Two Helices on the Strand Face of a Bacterial H Protein

The surface this binder covers is a shallow, mostly oily strip on the target's strands, continued by a neighboring loop and flanked by a short stretch of helix. Acidic side chains are scattered along its edges, so it offers two kinds of chemistry: greasy contact in the middle and negative charge around it. The target is the glycine cleavage system H protein from Bacteria, which carries a lipoyl group between the enzymes that break down glycine. The binder is a minibinder of 90 residues that lays two helices across this strip. All structures and outcomes described here come from computation on modelled interfaces; none was measured in an experiment.

Target sequence: MKYTEEHEWLRVEDDVVVVGITAHASEQLGDVVFVELPEVGTEVSKDDDAVVIESVKAASDILSPLDGEIVEVNEVLADEPGKVNEDPEGDAWFFKIKASDPSQMDDYMDEAAYKKFIG

Starting binder sequence: EELTEEEVARILAEFMRKSERRFDRAMRLAREIVARRLRELAKTGSEEEVRRAAREGLEQLDALYRRIIRSARRAIRRKAKRLRRRLRRR

Folding the sequences together gives this model.
Amino acid sequence: MKYTEEHEWLRVEDDVVVVGITAHASEQLGDVVFVELPEVGTEVSKDDDAVVIESVKAASDILSPLDGEIVEVNEVLADEPGKVNEDPEGDAWFFKIKASDPSQMDDYMDEAAYKKFIG
Amino acid sequence: EELTEEEVARILAEFMRKSERRFDRAMRLAREIVARRLRELAKTGSEEEVRRAAREGLEQLDALYRRIIRSARRAIRRKAKRLRRRLRRR
């Protein structure tokens, strides 16, 4: 599993990468009330906007960590946004991306490095 | 993959209705969160602390409303643009 400085986790599953946010990021956001997911089939570049998350306290844009195509989104989050707080690193994954350049994963942190990063 | 004008209108209208339902739910959840915080504060807080928290909560709800409306407008524009690229010419 890989982690970004933007508090995303990335898990390889077969030929796609599953993207969500860490428990650390979920705690910083507070109670999530709104999630806007990308459209399946959207082609993105690294750092393009992908997901919008809103809480009473704050908003957060989730940027795509990779170049690729969005092939699946977790529609449950649009209907039950509080799942982002309940199980951020499990059931509350946001989207799956088919990476056009898998080597982009090589620059991201492993878990030990991420734990050091957040202190 | 080409769409008629009527199909574009139908798809966009459904997208807008779904967006409205999500917006309404988001604001309902947010109001419930603020209300719960105020009820808990009222158990131990002074009258002035509760009034201040109520004012702050209303400001947060107003700010959230503005952020979600802006996000929804952008999403609707993007959807309309994508649908128009699929529009059949006559």
């Amino acid at each position: 599993m890989k982690y970004t400085e933007e508090h995303e986790w990335l898990r390889v599953e077969d030929d796609v990468v599953v993207v969500g946010i860490t428990a650390h990021a979920s705690e910083q956001l507070g109670d999530v009330v709104f999630v806007e997911l990308p459209e399946v089939g959207t082609e993105v570049s690294k750092d393009d906007d992908a997901v919008v998350i809103e809480s009473v306290k704050a908003a957060s844009d989730i940027l795509s960590p990779l170049d690729g195509e969005i092939v699946e989104v977790n529609e449950v989050l649009a209907d039950e946004p509080g799942k982002v707080n309940e199980d951020p690193e499990g059931d509350a994954w946001f989207f799956k991306i088919k990476a056009s350049d898998p080597s982009q994963m090589d620059d991201y942190m492993d878990e030990a490095a991420y734990k050091k990063f957040i202190g | 993959e080409e769409l008629t004008e009527e199909e574009v209108a139908r798809i966009l209208a459904e997208f807008m209705r779904k967006s409205e339902r999500r917006f309404d739910r988001a604001m309902r959840l947010a109001r419930e969160i603020v209300a719960r915080r105020l009820r808990e504060l009222a158990k131990t807080g002074s009258e002035e602390e509760v009034r201040r928290a109520a004012r702050e909560g209303l400001e947060q709800l107003d700010a959230l409303y503005r952020r979600i409306i802006r996000s929804a407008r952008r999403a609707i524009r993007r959807k309309a643009k994508r649908l128009r690229r699929r529009l059949r010419r006559r």

On the target, V33 and F34 (strand) and V56 (loop) supply much of the oily surface. The acids around them are D31, E36, E39, E54 and D79, and A78 sits on the helix at one end. In the starting model, the binder's helix 1 places A26 against V33 and F34, L29 against V33, and I33 against D31 and V56. At the same helix, R22 rests on A78, while R25 forms a salt bridge with D79 and hydrogen-bonds to the backbone of A78. Helix 2 sets L64 and I68 over the strands, Q60 against V56, and a series of polar and positive residues, R67, S71, R78, K79 and R82, along the acids. Each variant below is compared with the parent, meaning the best design so far.

The first variant carries two replacements in helix 2, L64E and R82A. In the parent, L64 lies against the target's V33 and E54, and R82 forms a salt bridge with E39 and a hydrogen bond to T42. The pair is predicted to be highly damaging, and the parent stays. The model no longer settles on a reliable placement, so there are no new contacts to read. A likely reason is charge: L64E puts an acid beside the target's E54, while R82A removes a positive partner from E39. The two effects cannot be separated here.

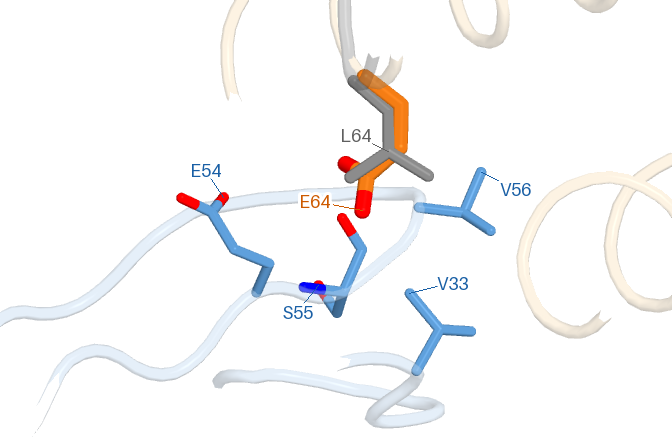
L64E laid onto the earlier design's pose, with the old side chain in gray, the new one in orange, and target residues V33, E54, S55 and V56 in blue. Each close-up shows one of several predicted models, with close polar atoms joined by dashes; the text follows the consensus of the predictions, so the two can differ.

The next variant again changes L64, now by L64V, together with R67M. R67 is one of the busiest residues in helix 2: it forms a salt bridge with the target's E54, hydrogen-bonds to the backbone of S55, and lies against A59. This variant is expected to bind far more weakly, and the parent is kept. V64 makes only slight contact with V33, S55 and V56, and M67 still leans on E54 but without the salt bridge. Both the shorter side chain at 64 and the lost charge at 67 could contribute.

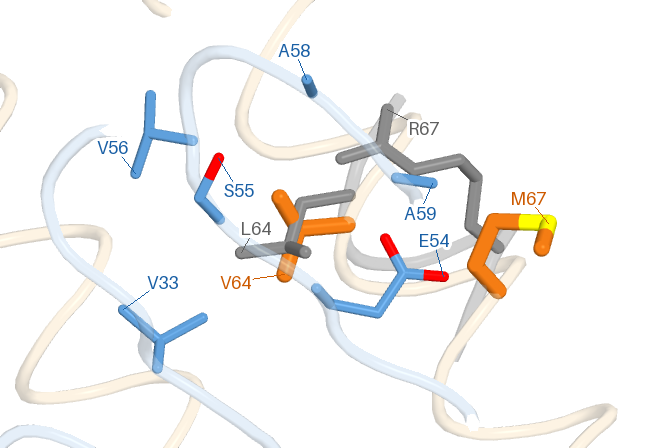
R67M and L64V, shown with target residues V33, E54, S55, V56, A58 and A59.

Then come R22L in helix 1 and I68T in helix 2. R22 touches the target's A78, and I68 sits against F34 and E54. Together the replacements are predicted to be severely damaging, so the parent does not change. No dependable pose remains to show what L22 and T68 would touch. Threonine is smaller and more polar than isoleucine, which may suit the oily F34 poorly, but the pairing leaves the share of each replacement open.

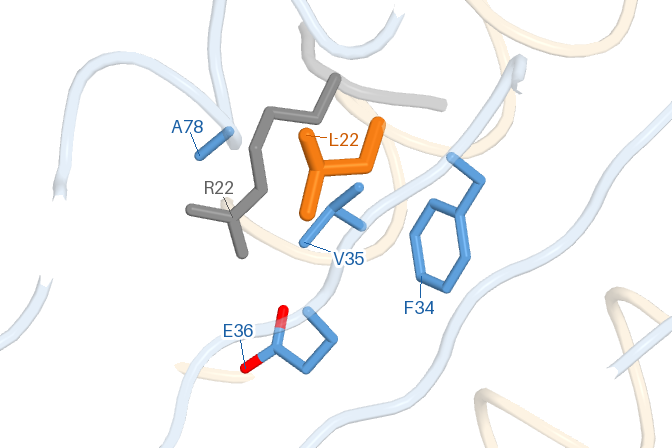
R22L, shown with target residues F34, V35, E36 and A78.

L64I is tried alone next, a swap between two oily side chains of the same size but different branching. L64 touches V33 and E54 in the parent. The variant is predicted to bind more weakly, though the drop is less severe than those before it, and the parent holds. I64 now rests on V56 in place of V33 and E54. Because size and oiliness barely change, the difference in shape is the probable cause.

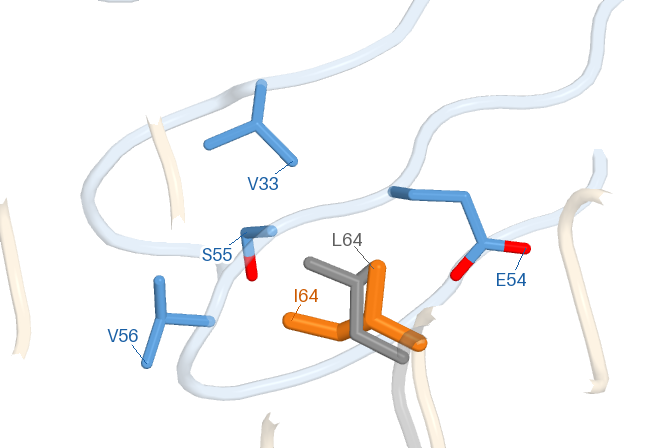
L64I, shown with target residues V33, E54, S55 and V56.

R67K is also a single replacement, and it keeps the positive charge at a position that pairs with the target's E54, bonds to the backbone of S55 and touches A59. It is predicted to be tolerated, ranking about level with the parent, which is retained. K67 still lies against E54, but the salt bridge, the hydrogen bond and the A59 contact are no longer seen. Keeping a positive charge near an acid may be what makes the loss bearable.

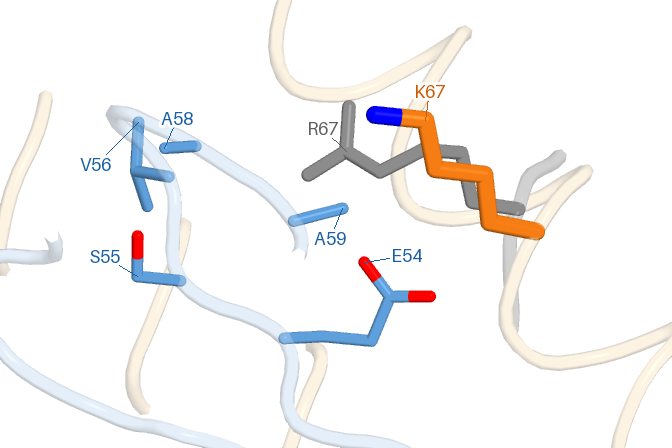
R67K, shown with target residues E54, S55, V56, A58 and A59.

The following variant joins L29P in helix 1 with R82M in helix 2. L29 rests on the target's V33; R82 has its salt bridge with E39 and its hydrogen bond to T42. The combination is expected to hurt badly, and the parent stays in place. P29 has no lasting contact with the target, while M82 still touches E39 but cannot pair with its charge. Proline tends to disrupt helices, which makes it a plausible culprit, though R82M was never tested apart from it.

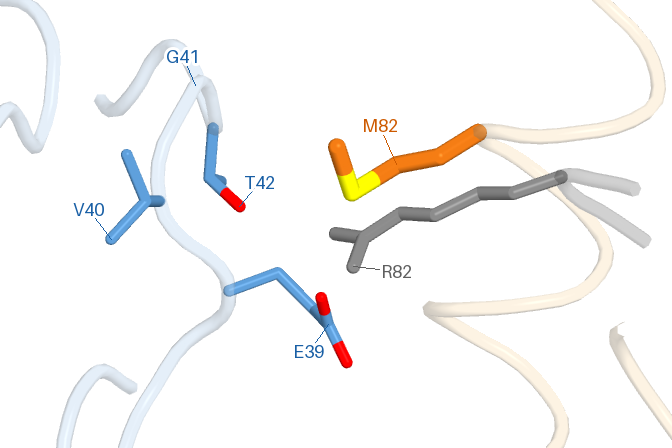
R82M, shown with target residues E39, V40, G41 and T42.

Q60I and R67F come together next, both in helix 2. Q60 lies against the target's V56, and R67 has the E54, S55 and A59 contacts already described. The variant is predicted to bind far more weakly, and the parent carries on. The model gives no trustworthy placement for either new side chain. R67F swaps a positive charge for an oily ring beside the acid E54, a reasonable suspect, but the effect of Q60I remains unknown.

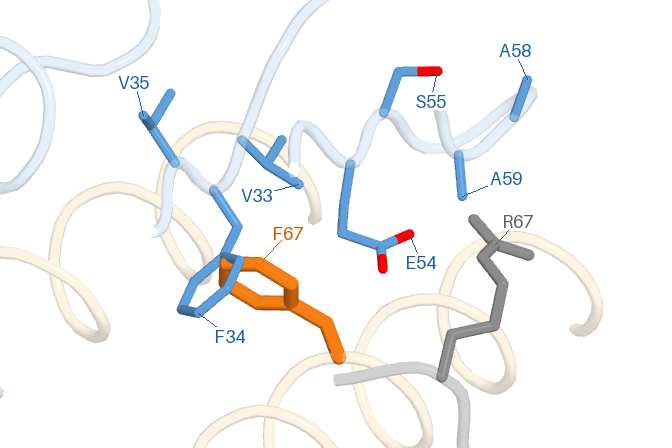
R67F laid onto the earlier design's pose, with target residues V33, F34, V35, E54, S55, A58 and A59.

I68Y puts a large aromatic residue where isoleucine touches the target's F34 and E54. On its own, this replacement is predicted to be very damaging, and the parent is unchanged. Y68 keeps F34 but loses E54, and R22 of the binder now reaches F34 as well. The extra bulk, along with a polar hydroxyl, may fit poorly in this spot; the contacts alone do not account for so large a drop.

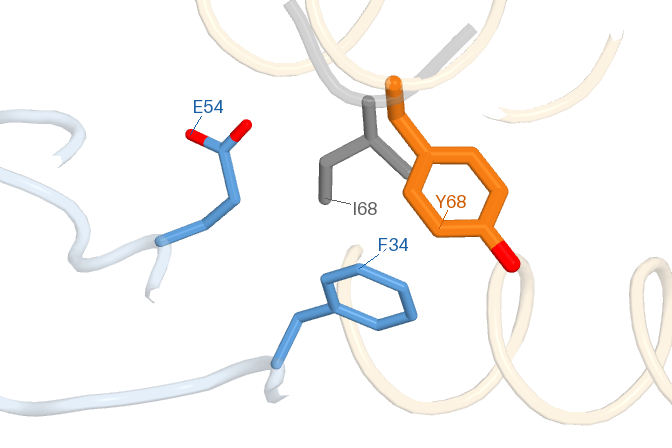
I68Y, shown with target residues F34 and E54.

S71M replaces a small polar residue of helix 2 that hydrogen-bonds to the target's E36. The variant is predicted to be neutral, about equal to the parent, and is not carried forward. M71 covers F34, E36, V52 and E54, a wide reach for one side chain. Around it, R22 gains contact with F34 and a hydrogen bond to the backbone of V35, and R67 shifts from A59 to A58, but I68 loses both F34 and E54. The long methionine may simply be trading its own oily contact for that of its neighbor.

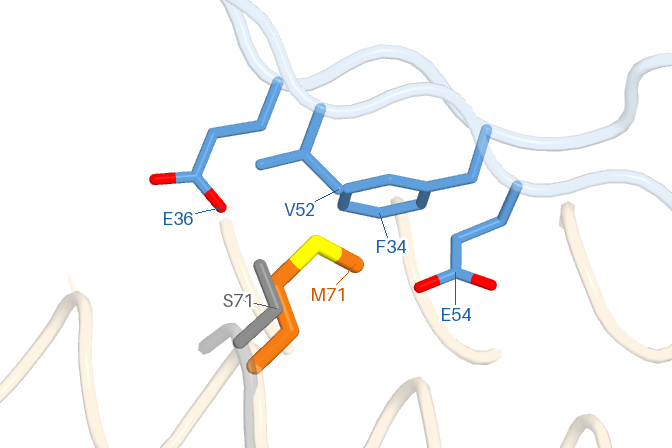
S71M, shown with target residues F34, E36, V52 and E54.

S71V makes a smaller oily replacement at the same serine, again giving up the hydrogen bond to the target's E36. This one is predicted to be advantageous, and it becomes the new parent. V71 touches F34, E36 and V52, and no neighboring contacts are reported lost. A compact oily side chain probably suits F34 and V52 without crowding I68.

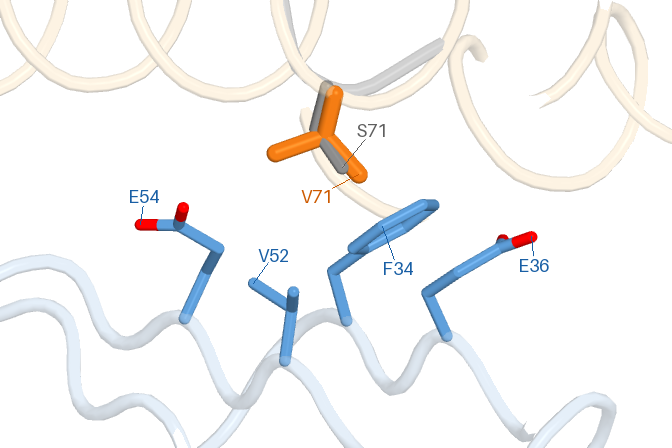
S71V, shown with target residues F34, E36, V52 and E54.

With V71 now in the parent, L64I returns, this time alongside R67W. The old residues are L64, against the target's V33 and E54, and R67, with its salt bridge to E54 and its hydrogen bond to the backbone of S55. The pair is predicted to be strongly damaging, so the parent with V71 remains. No firm pose survives to be examined. L64I alone was expected to hurt less in the earlier parent, which hints that trading arginine's charge for tryptophan's bulk adds to the harm, although the background differs.

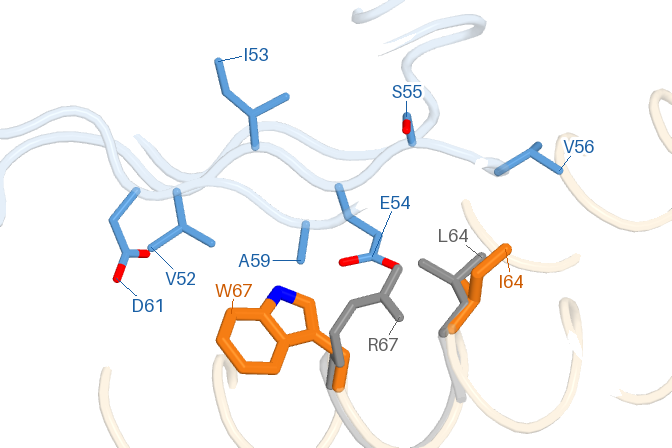
R67W and L64I, shown with target residues V52, I53, E54, S55, V56, A59 and D61.

R22M and I68L are introduced together, one on each helix. R22 touches the target's A78, and I68 lies against F34 and E54. The double variant is expected to help: it is predicted to bind more tightly and becomes the parent, now carrying M22, L68 and V71. M22 covers F34 as well as A78, and L68 keeps both F34 and E54. Elsewhere, R37 gains a salt bridge with D31 and R67 touches A58, while V71 gives up E36. More oily contact around F34 is a sensible explanation, but nothing here tells which replacement matters more.

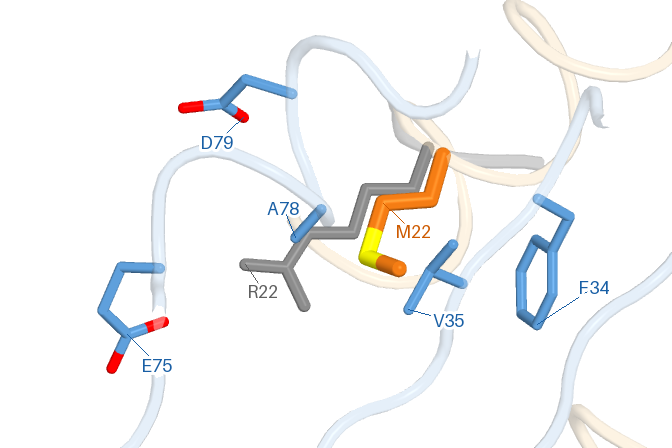
R22M, shown with target residues F34, V35, E75, A78 and D79.

A53V and R66E both lie in helix 2 but have no steady contact with the target. The variant is predicted to be tolerated, ranking about the same, and the parent is kept. Neither V53 nor E66 gains a contact, not even after R66E reverses a charge. Their distance from the target is the simplest explanation.

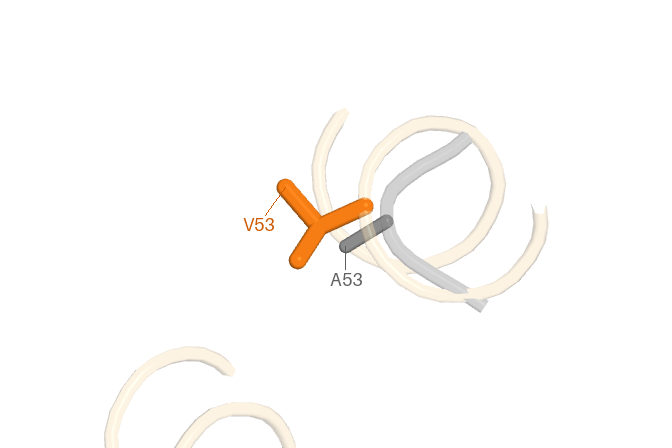
A53V, with no target residue close enough to be drawn.

A26Y and I33Y place two tyrosines in helix 1. A26 is a small residue against the target's V33 and F34, and I33 touches D31 and V56. Together they are predicted to be heavily damaging, and the parent stands. The model finds no convincing placement for the variant. A tyrosine is far larger than an alanine, so a clash at 26 is a fair guess, but I33Y may share the blame.

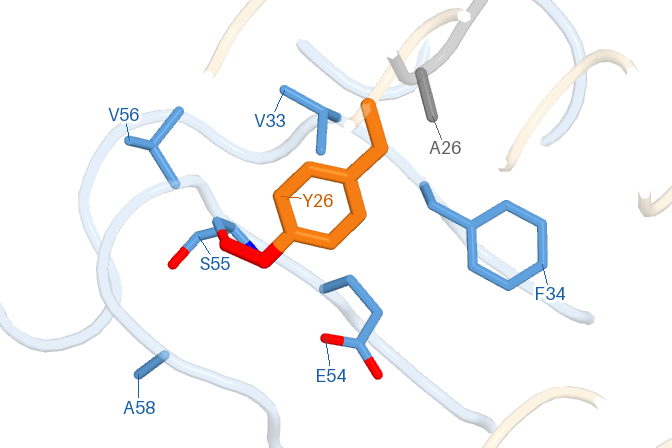
A26Y, shown with target residues V33, F34, E54, S55, V56 and A58.

L68H tests the recently changed position 68 by itself, where leucine rests on the target's F34 and E54. It is predicted to bind far more weakly, and L68 is retained. H68 keeps both contacts and even adds a hydrogen bond to E54. However, R25 no longer touches D79 and R67 no longer leans on E54. Histidine's greater polarity next to F34 may be costly, and one new hydrogen bond evidently does not make up for it in the model.

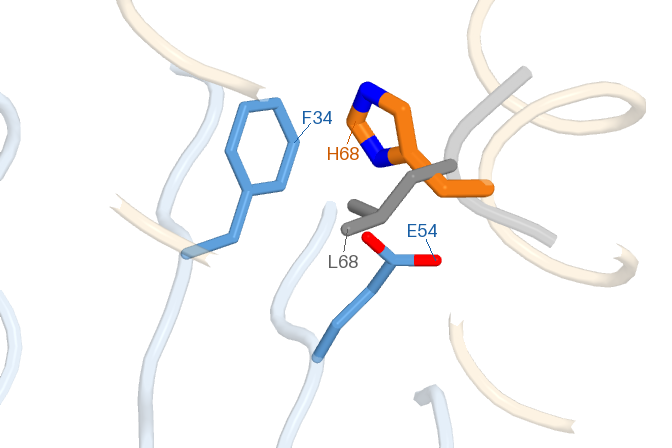
L68H, shown with target residues F34 and E54.

R90Q alters the binder's very last residue, which lies in a loop and has no steady contact with the target. The replacement is predicted to be tolerated, with no clear change, and the parent is kept. Q90 touches nothing on the target either, so the loss of one positive charge there appears to matter little.

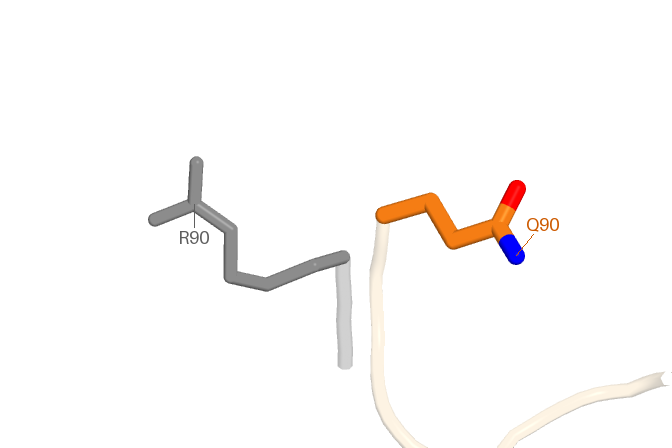
R90Q, with no target residue close enough to be drawn.

L68E and V71A together change two neighboring oily contacts in helix 2. L68 lies against the target's F34 and E54, and V71 against F34 and V52. The variant is predicted to be severely damaging, and the parent is retained. The pose is too uncertain to yield contacts. An acid at 68 would face the target's own E54, and alanine offers less oily surface than valine, so both could plausibly hurt.

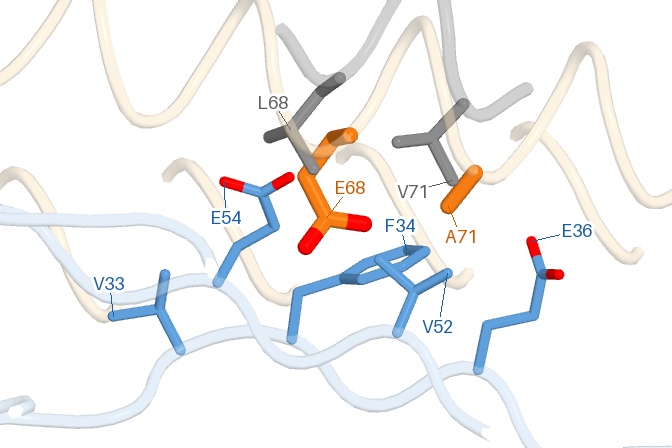
V71A and L68E laid onto the earlier design's pose, with target residues V33, F34, E36, V52 and E54.

The best design overall is therefore the parent carrying S71V, R22M and I68L, and it is predicted to bind more tightly than the starting binder.

Final binder sequence: EELTEEEVARILAEFMRKSERMFDRAMRLAREIVARRLRELAKTGSEEEVRRAAREGLEQLDALYRRLIRVARRAIRRKAKRLRRRLRRR

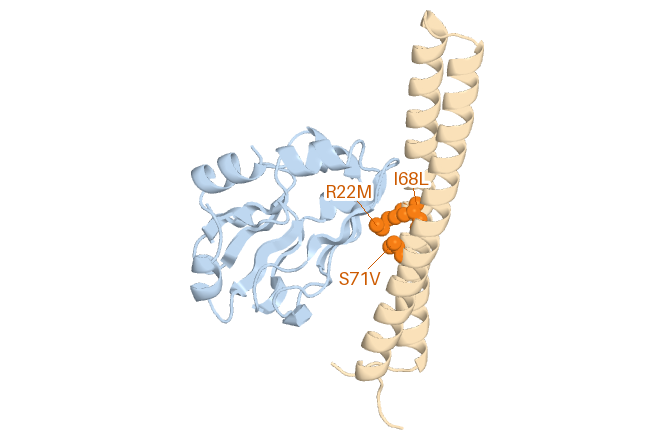
The whole final complex, with the target in pale blue, the binder in pale orange, and the side chains that differ from the start as orange spheres.

What this target wants, as far as the predictions go, is an oily center with positive charge around it. The center is carried by the binder's A26, L29, I33, L64, L68 and V71, joined by M22, over the target's V33, F34, V52, V56 and A78. At 64, leucine is favored: isoleucine alone is expected to hurt, and valine and glutamate fail in company. At 68, the predictions favor a mid-sized oily residue, since tyrosine and histidine each look damaging alone. At 71, valine is preferred to serine, with methionine no better than serine. At 22, methionine does well beside L68, though its own share is unproven.

Around that center, the predictions favor a positive residue at 67, near the target's E54: lysine is tolerated, while the uncharged replacements appear only in damaging pairs. R25, R37, R78, K79 and R82 face D79, D31, E36 and E39, and keeping their charge is sensible, though most were never tested. The choices to avoid are acids near E54, proline within helix 1, and large aromatics in the close-fitting parts of either helix, with the caution that several of these were seen only in combination. Positions away from the target, such as 53, 66 and 90, seem free to vary but offer little predicted gain.